Editing an antibody against ClpS

The target was ClpS from a Bacteroidales bacterium, an adaptor for the ATP-dependent Clp protease.

Target sequence: MKTSPKKQENIHISNRTEHCLILHNDSKNTFEFIIESLVDLCHHDPYQASQCALIAHYKGKCDIKKGMLEDLELLVKSFNKRGIVVTIE

The binder was an antibody Fv with a heavy chain (HC) and a light chain (LC), each numbered sequentially. Residues without a chain label belong to ClpS.

Starting design: VH: EVQLLESGGGLVQPGGSLRLSCAASGFTLSSYTMSWVRQAPGKGLEWVSTIIGTSGDTYDAESVKGRFTISRDNSKNTLYLQMNSLRAEDTAVYYCAKVPLSRRRRLDGNLNFPWGQGTLVTVSS VL: QSALTQPRSVSGSPGQSVTISCTGTRSDELIFVQASWYQQHPGKAPKVIIYDVRRRPSGVPDRFSGSKSGNTASLTISGLQAEDEADYYCSALEVGQQLFGGGTKVTVL

Modelled complex:
């Protein structure tokens, strides 16, 4: 019988973790508002923001930014103020 | 003056390769999303490939994916298209272009979206 | 066959208005993200006349206007002039792709 007790230790030993900000599919907000918010808050090029919004629409979610947890938590607040659903993973 | 100038087209056999160049002047190419668009003789416009200005991420049309590679050299302010494994259906005039995008909440003092004059690629035995 | 359908041709007399439609043909409900319109005179490179559905680049006359509704984007040329005789292409973004319509020839009578 084989167990896998080392997964958390491997993550801990890597010792530096970037997190990922995730945009979720949204039926309340327009594409234009989502795209504008990605440009405003994440500083995406409008082409990239358009791709992220389209991916979230058709695939359910899209990675929109990587970074340190503290920085991404500030972004979550900013998106929440706009009524846009994002999570950190 | 904002300009784009393509070069590198010519006659090539099927299976051959070419590299197209697009020299930009009057703006910093790496700040903007750029694309290649082609037009076969007597036909409409067909998107080929795009490079994102800030990130450098690329997107390719399915018909050229794995064969064509868009790139740029920021020190020369030049966009490239490396075309490998060329086929007869790749015969076209190739344009480089600044992609027309809106930055809705930012001031944008220069709303110019130039296209080059094009360079002809002919793929024929 | 293009994923964006345009009429093959439209015509009008000087001073009139013409409208060119651009309709998605796929069942995936194309939404016209970053829709744009291009003018091409014979032997010339295309020129951007509308971007982001309704915005005009510098130097494009305000008689060119764009709109969208549902699965259709539209270009309207008001006050039609002889110089407006050209081919017109629509374009829009899709996931990982940029689409072009098949083009519409505008004839000024």
């Amino acid at each position: 019988m084989k167990t896998s007790p080392k997964k958390q230790e491997n993550i801990h030993i890597s010792n530096r973790t970037e997190h990922c900000l995730i945009l979720h599919n949204d039926s309340k907000n327009t594409f234009e508002f989502i795209i504008e918010s990605l440009v405003d808050l994440c500083h995406h090029d409008p082409y990239q923001a358009s791709q992220c919004a389209l991916i979230a629409h058709y695939k359910g979610k899209c990675d929109i930014k990587k970074g340190m947890l503290e920085d991404l938590e500030l972004l979550v607040k900013s998106f929440n103020k706009r009524g846009i659903v994002v999570t950190i993973e | 003056e904002v300009q784009l100038l393509e070069s590198g087209g010519g006659l090539v056999q099927p299976g051959g390769s070419l590299r197209l160049s697009c020299a930009a002047s009057g703006f910093t190419l790496s700040s903007y999303t750029m694309s290649w668009v082609r037009q076969a003789p007597g036909k409409g416009l067909e998107w080929v490939s795009t490079i994102i200005g800030t990130s450098g991420d690329t997107y390719d049309a399915e018909s050229v994916k794995g064969r064509f590679t868009i790139s740029r050299d920021n020190s020369k302010n030049t966009l490239y298209l490396q075309m490998n494994s060329l086929r007869a259906e790749d015969t076209a005039v190739y344009y480089c272009a600044k992609v027309p995008l809106s930055r809705r909440r930012r001031l944008d003092g220069n709303l110019n979206f130039p296209w080059g004059q094009g360079t002809l690629v002919t793929v024929s035995s | 066959q293009s994923a964006l359908t345009q009429p093959r041709s439209v015509s009008g007399s000087p001073g009139q208005s013409v409208t060119i439609s651009c309709t998605g043909t796929r069942s995936d409900e194309l939404i016209f993200v970053q829709a744009s319109w291009y003018q091409q005179h014979p032997g010339k490179a295309p020129k951007v006349i509308i971007y982001d559905v309704r915005r005009r680049p510098s130097g494009v006359p305000d008689r060119f206007s764009g709109s969208k509704s549902g699965n259709t984007a539209s270009l309207t040329i008001s006050g039609l002039q002889a110089e407006d005789e050209a081919d017109y292409y629509c374009s829009a973004l899709e996931v990982g792709q940029q689409l072009f319509g098949g083009g519409t020839k505008v004839t000024v009578l």

The site was mostly helical, with acidic residues (Glu32, Glu36, Asp40, Asp45), a patch around Pro46, Tyr47 and Gln51, and a hydrophobic stretch including Leu54, Ile55 and Tyr58. All structures and binding changes here were computed predictions, unconfirmed by measurement.

The first step put asparagine in place of both HC Thr54 and HC Asp57, and valine in place of HC Leu101. It was predicted to strengthen binding, and all three edits were kept. The smaller valine still rested against Pro46 and Tyr47, the asparagines made little contact, and LC Gln98 gained a hydrogen bond to Tyr47. Removing a negative charge near an acidic site may have helped, but no edit was isolated.

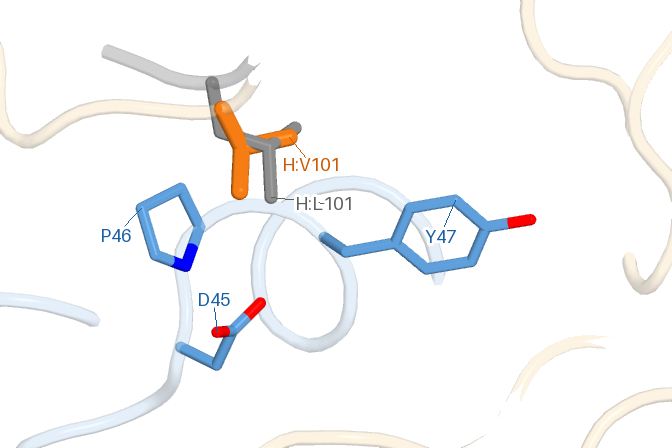
Valine (orange) in place of HC Leu101 (gray), with target residues Asp45, Pro46 and Tyr47 (blue). Throughout, dashed lines are the polar contacts of just the one model drawn; the text follows the consensus of the predictions, so the two can differ.

Next came isoleucine in place of HC Thr33 and LC Val95, and serine in place of HC Arg103. This was a far poorer predicted binder, and was dropped. It could not be placed reliably on ClpS. One possible cause is that isoleucine lacks the hydroxyl with which HC Thr33 could hydrogen-bond to Asp45.

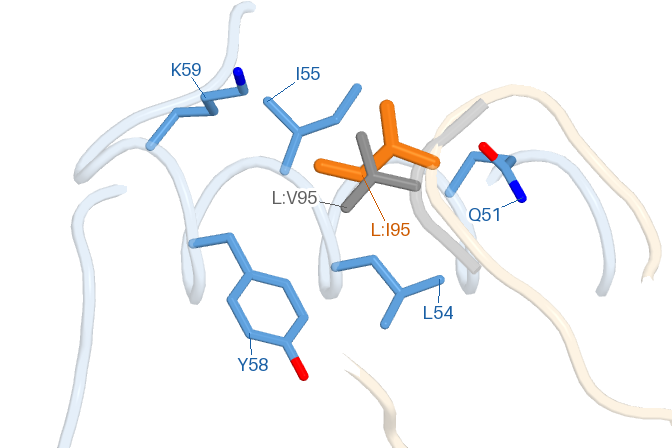
Isoleucine in place of LC Val95, with Leu54, Ile55 and Tyr58.

Proline in place of HC Arg104, tried alone, was predicted to be beneficial and joined the best design so far. Arginine had lain against Glu36, whereas proline also reached Glu32 and Ile35. Glu36 gained a salt bridge from HC Arg103 and a backbone hydrogen bond with HC Arg105, although LC Gln98 lost its bond to Tyr47. Proline restricts the backbone and may have held the loop in a suitable shape.

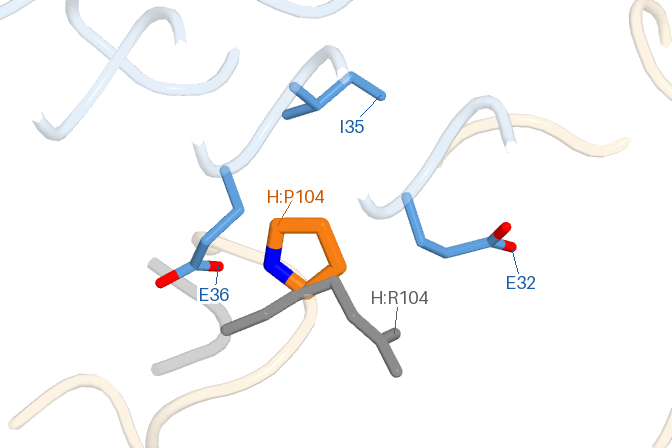
Proline in place of HC Arg104, with Glu32, Ile35 and Glu36, the old binder overlaid on the new pose.

With threonine in place of HC Arg105, tyrosine in place of LC Arg26 and phenylalanine in place of LC Val33, the modelled interface deteriorated sharply. Threonine still held Glu36, and tyrosine made no lasting contact. Phenylalanine kept Phe31 but traded Ser50 and Leu54 for Ile35, while LC Val95 lost Tyr58, so the bulky ring may have displaced the light chain.

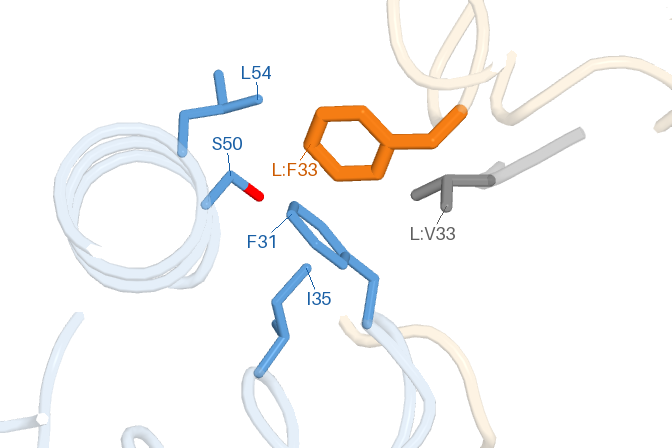
Phenylalanine in place of LC Val33, with Phe31, Ile35, Ser50 and Leu54.

Arginine in place of HC Thr50, threonine in place of HC Pro104 and isoleucine in place of LC Val95 were predicted to weaken binding greatly. No dependable model of the complex emerged. The step removed the helpful proline, and arginine may have crowded Tyr47 where a small threonine had fitted.

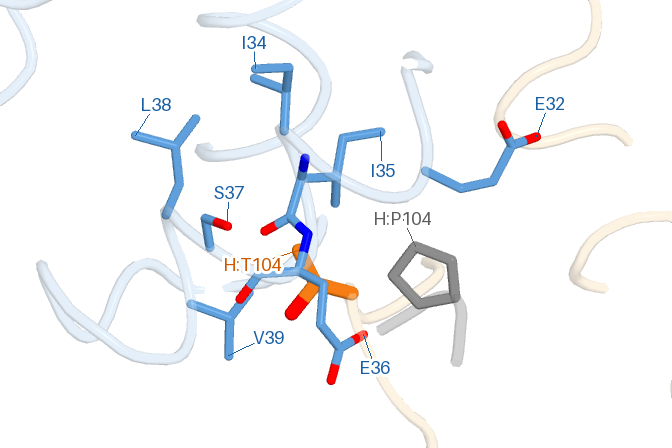
Threonine in place of HC Pro104, overlaid on the earlier pose, with Glu32, Ile35 and Glu36.

Another step put glutamate in place of HC Thr50, aspartate in place of HC Arg103 and asparagine in place of LC Gln34. It was predicted to be strongly deleterious, leaving the binding arrangement uncertain. The arginine had paired with Glu36 and Asp40, which would probably repel aspartate. The other edits put contacts with Tyr47 and Ser50 at risk.

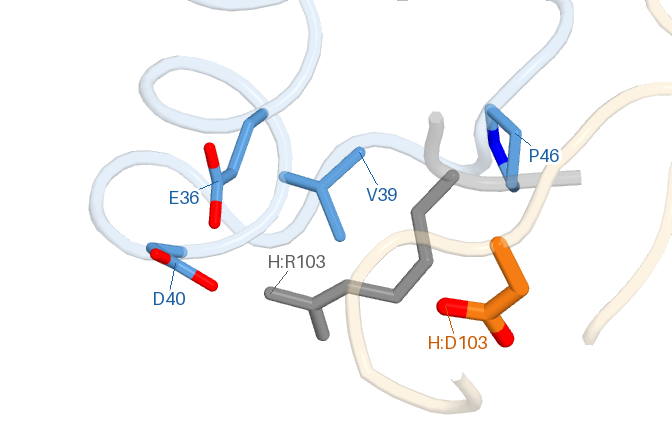
Aspartate in place of HC Arg103, with Glu36, Val39 and Asp40.

Serine in place of HC Thr33 was predicted to be neutral and was not adopted at this step. It kept both the hydrogen bond to Asp45 and the contact with Tyr47, suggesting that threonine's methyl group was dispensable.

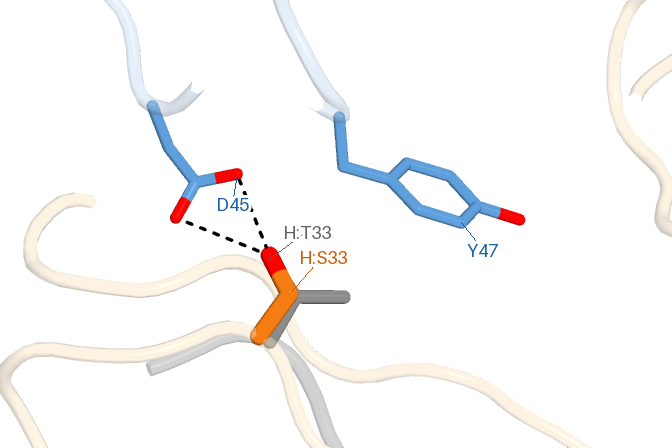
Serine in place of HC Thr33, with Asp45 and Tyr47.

Threonine in place of HC Tyr59, isoleucine in place of HC Val101 and phenylalanine in place of LC Ser27 gave a much poorer predicted binder. The tyrosine had covered Tyr47 and Gln51, while threonine only grazed Tyr47. Isoleucine preserved valine's contacts and phenylalanine made no steady ones, so the missing tyrosine ring is a plausible cause, though contacts with Glu36 and Leu54 were also lost elsewhere.

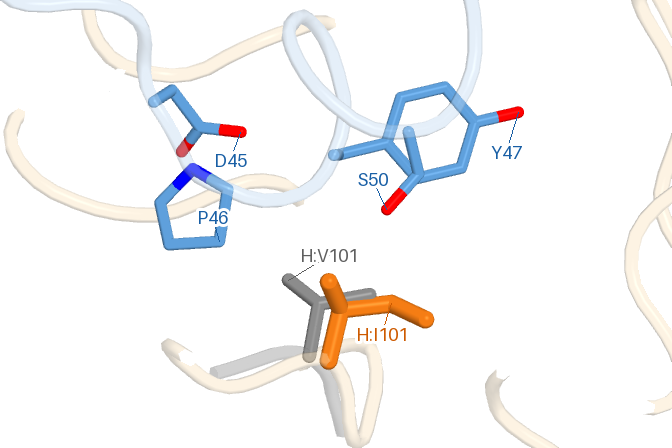
Isoleucine in place of HC Val101, with Pro46 and Tyr47.

The third LC binding loop then received threonine in place of LC Leu93, isoleucine in place of LC Glu94 and histidine in place of LC Gly96. Predicted binding weakened greatly, with no trustworthy placement on the target. The original residues had touched Tyr47 and made two backbone hydrogen bonds to Gln51, an arrangement the combined edits may have distorted.

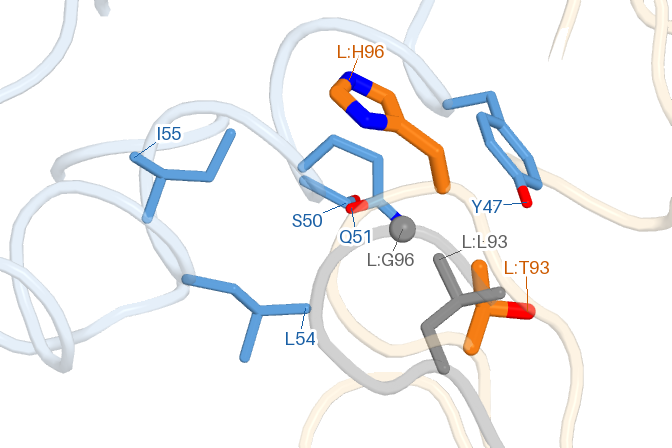
Histidine in place of LC Gly96 and threonine in place of LC Leu93, overlaid on the earlier pose, with Tyr47 and Gln51.

Threonine in place of HC Tyr59 returned, alongside tryptophan in place of HC Ser102 and tyrosine in place of LC Gln97. The modelled interface deteriorated greatly. Neither the threonine nor the new tyrosine held on to ClpS. Tryptophan reached Ile35 and Glu36 and HC Arg106 paired with Asp40, but HC Arg103 lost both salt bridges, perhaps pushed aside by the large ring.

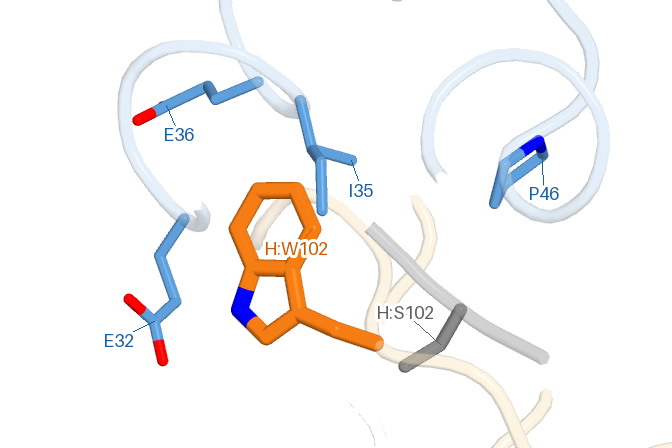
Tryptophan in place of HC Ser102, with Ile35, Glu36 and Pro46.

Serine in place of HC Thr33, alanine in place of HC Ile52 and asparagine in place of HC Arg106 made a better predicted binder, which became the best design so far. Alanine gave up isoleucine's contacts with Asp45 and Tyr47, and asparagine had no stable partner. However, HC Ser55 gained a hydrogen bond to Gln48, and LC Gln97 a backbone one to Gln51. Since serine alone had been neutral, the gain probably involved the other edits, perhaps by letting the loops settle closer.

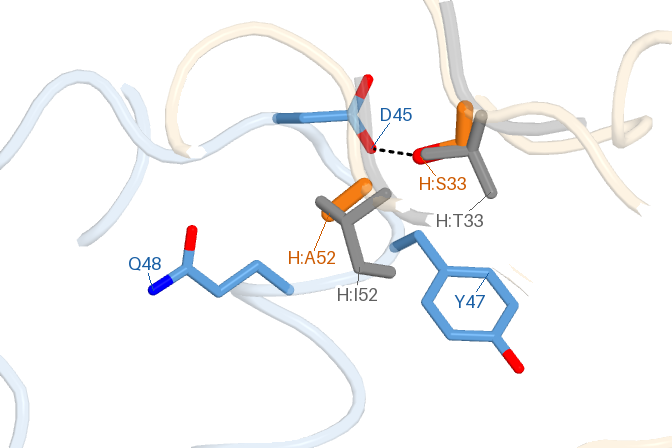
Serine in place of HC Thr33 and alanine in place of HC Ile52, with Asp45, Tyr47 and Gln48.

Valine in place of LC Leu93 was predicted to be deleterious. It still touched Tyr47, but the bond between LC Gln97 and Gln51 disappeared. The longer leucine may have supported the loop better.

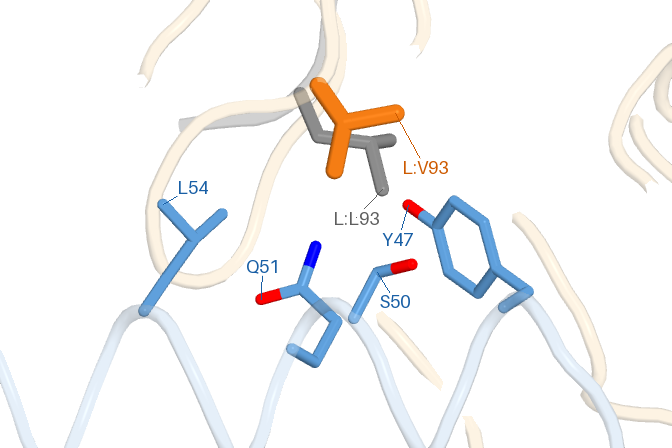
Valine in place of LC Leu93, with Tyr47, Gln51 and Leu54.

Serine in place of HC Pro104, valine in place of LC Ile31 and arginine in place of LC Gln98 were predicted to weaken binding severely. Both LC positions had little contact before or after. Serine lost nearly all of proline's packing, and the backbone bonds of HC Arg105 and LC Gln97 vanished, consistent with proline organizing the interface.

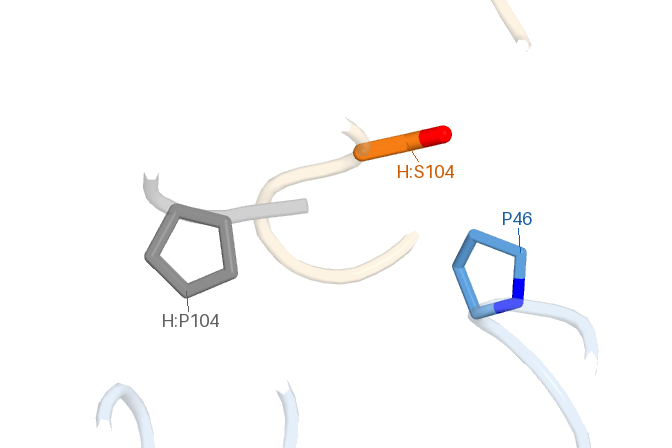
Serine in place of HC Pro104, with Pro46, the old binder overlaid on the new pose.

Alanine in place of HC Arg103, isoleucine in place of LC Leu93 and glutamate in place of LC Gly96 yielded a poorer predicted binder. Alanine lost the salt bridges to Glu36 and Asp40, though HC Arg105 took them over while losing its backbone bond. Isoleucine added contacts and glutamate paired with Lys59, so the contacts do not readily explain the decline.

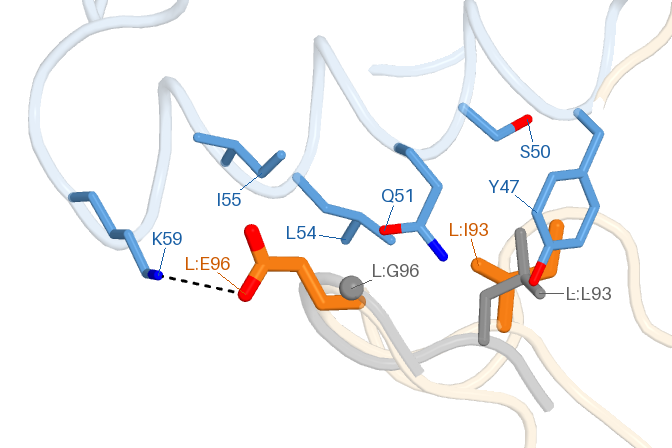
Isoleucine in place of LC Leu93 and glutamate in place of LC Gly96, with Tyr47, Gln51 and Lys59.

Phenylalanine in place of LC Glu94 left predicted binding about the same and was not kept. A backbone bond to Gln51 gave way to packing against Tyr58, while LC Val95 exchanged Ile55 for Lys59, apparently an even trade.

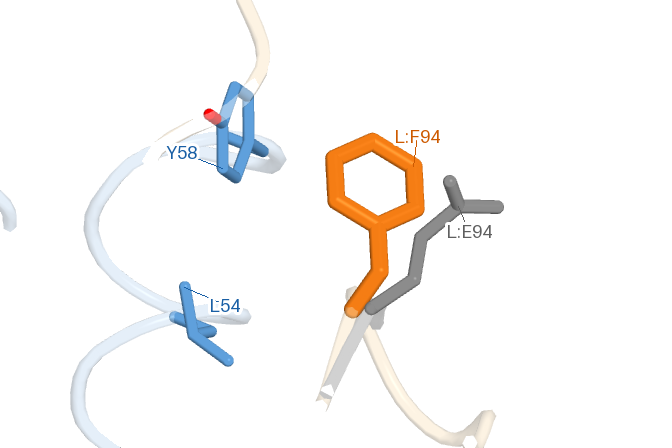
Phenylalanine in place of LC Glu94, with Leu54 and Tyr58.

Tyrosine in place of HC Ser102 was predicted to be neutral and was set aside too. Like serine, it only brushed Pro46. HC Arg103 moved its salt bridging to Asp45 and HC Arg105 picked up Asp40, suggesting that the acidic patch accepted several pairings.

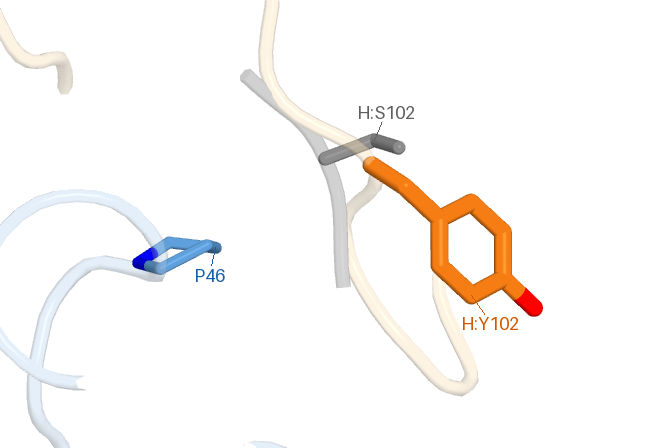
Tyrosine in place of HC Ser102, with Pro46.

With arginine in place of HC Pro104, proline in place of LC Glu29 and leucine in place of LC Ile31, the modelled interface deteriorated. Arginine made a backbone bond to Glu36 but lacked proline's packing, and HC Arg105 and LC Gln97 lost their backbone bonds. Neither new LC residue made steady contact. The result fitted the earlier preference for proline at HC 104.

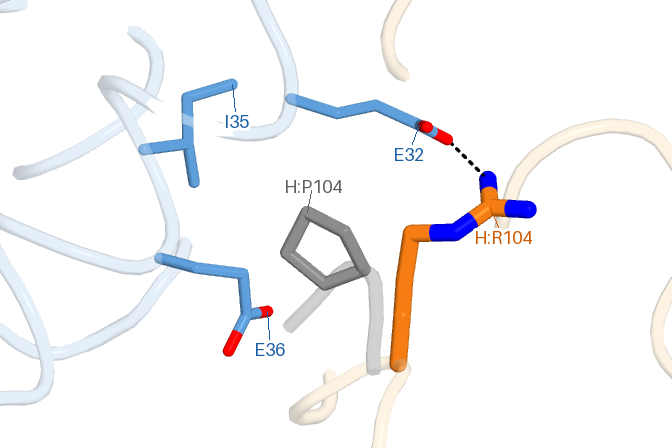
Arginine in place of HC Pro104, with Glu32, Ile35 and Glu36.

The best design overall came from the eleventh step and carried HC Ser33, Ala52, Asn54, Asn57, Val101, Pro104 and Asn106, all on the heavy chain. It was a far better predicted binder than the start, with a confidently modelled interface.

Final design: VH: EVQLLESGGGLVQPGGSLRLSCAASGFTLSSYSMSWVRQAPGKGLEWVSTIAGNSGNTYDAESVKGRFTISRDNSKNTLYLQMNSLRAEDTAVYYCAKVPVSRPRNLDGNLNFPWGQGTLVTVSS VL: QSALTQPRSVSGSPGQSVTISCTGTRSDELIFVQASWYQQHPGKAPKVIIYDVRRRPSGVPDRFSGSKSGNTASLTISGLQAEDEADYYCSALEVGQQLFGGGTKVTVL

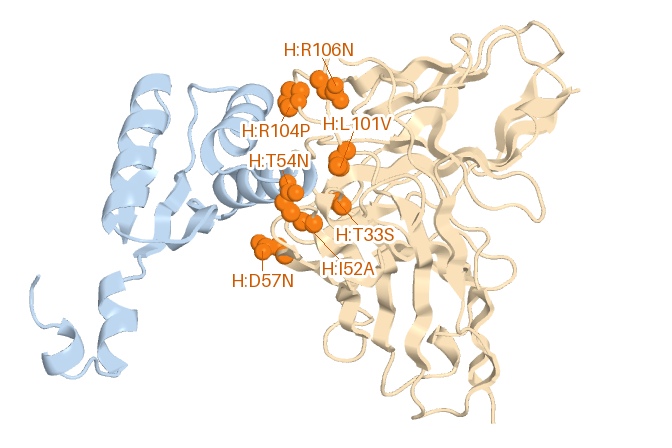
The final complex, with ClpS in pale blue, the binder in pale orange and the changed side chains as orange spheres.

The predictions favored surrounding Tyr47 with compact side chains at HC 50, 99 and 101, an aromatic ring at HC 59 and leucine at LC 93, with a small hydroxyl residue at HC 33 for Asp45. At the acidic helix they favored proline at HC 104, the only gain isolated by a single edit, flanked by arginines. On the light chain, valines at LC 33 and 95 covered the hydrophobic surface, while LC 94, 96 and 97 held Gln51 through backbone hydrogen bonds.

They argued against shortening LC Leu93 to valine. Less certainly, because the edits came in groups, they also disfavored replacing HC Pro104, removing the ring of HC Tyr59 or the positive charge of HC Arg103, putting a long charged residue at HC 50, and adding bulk at LC 33 or 95.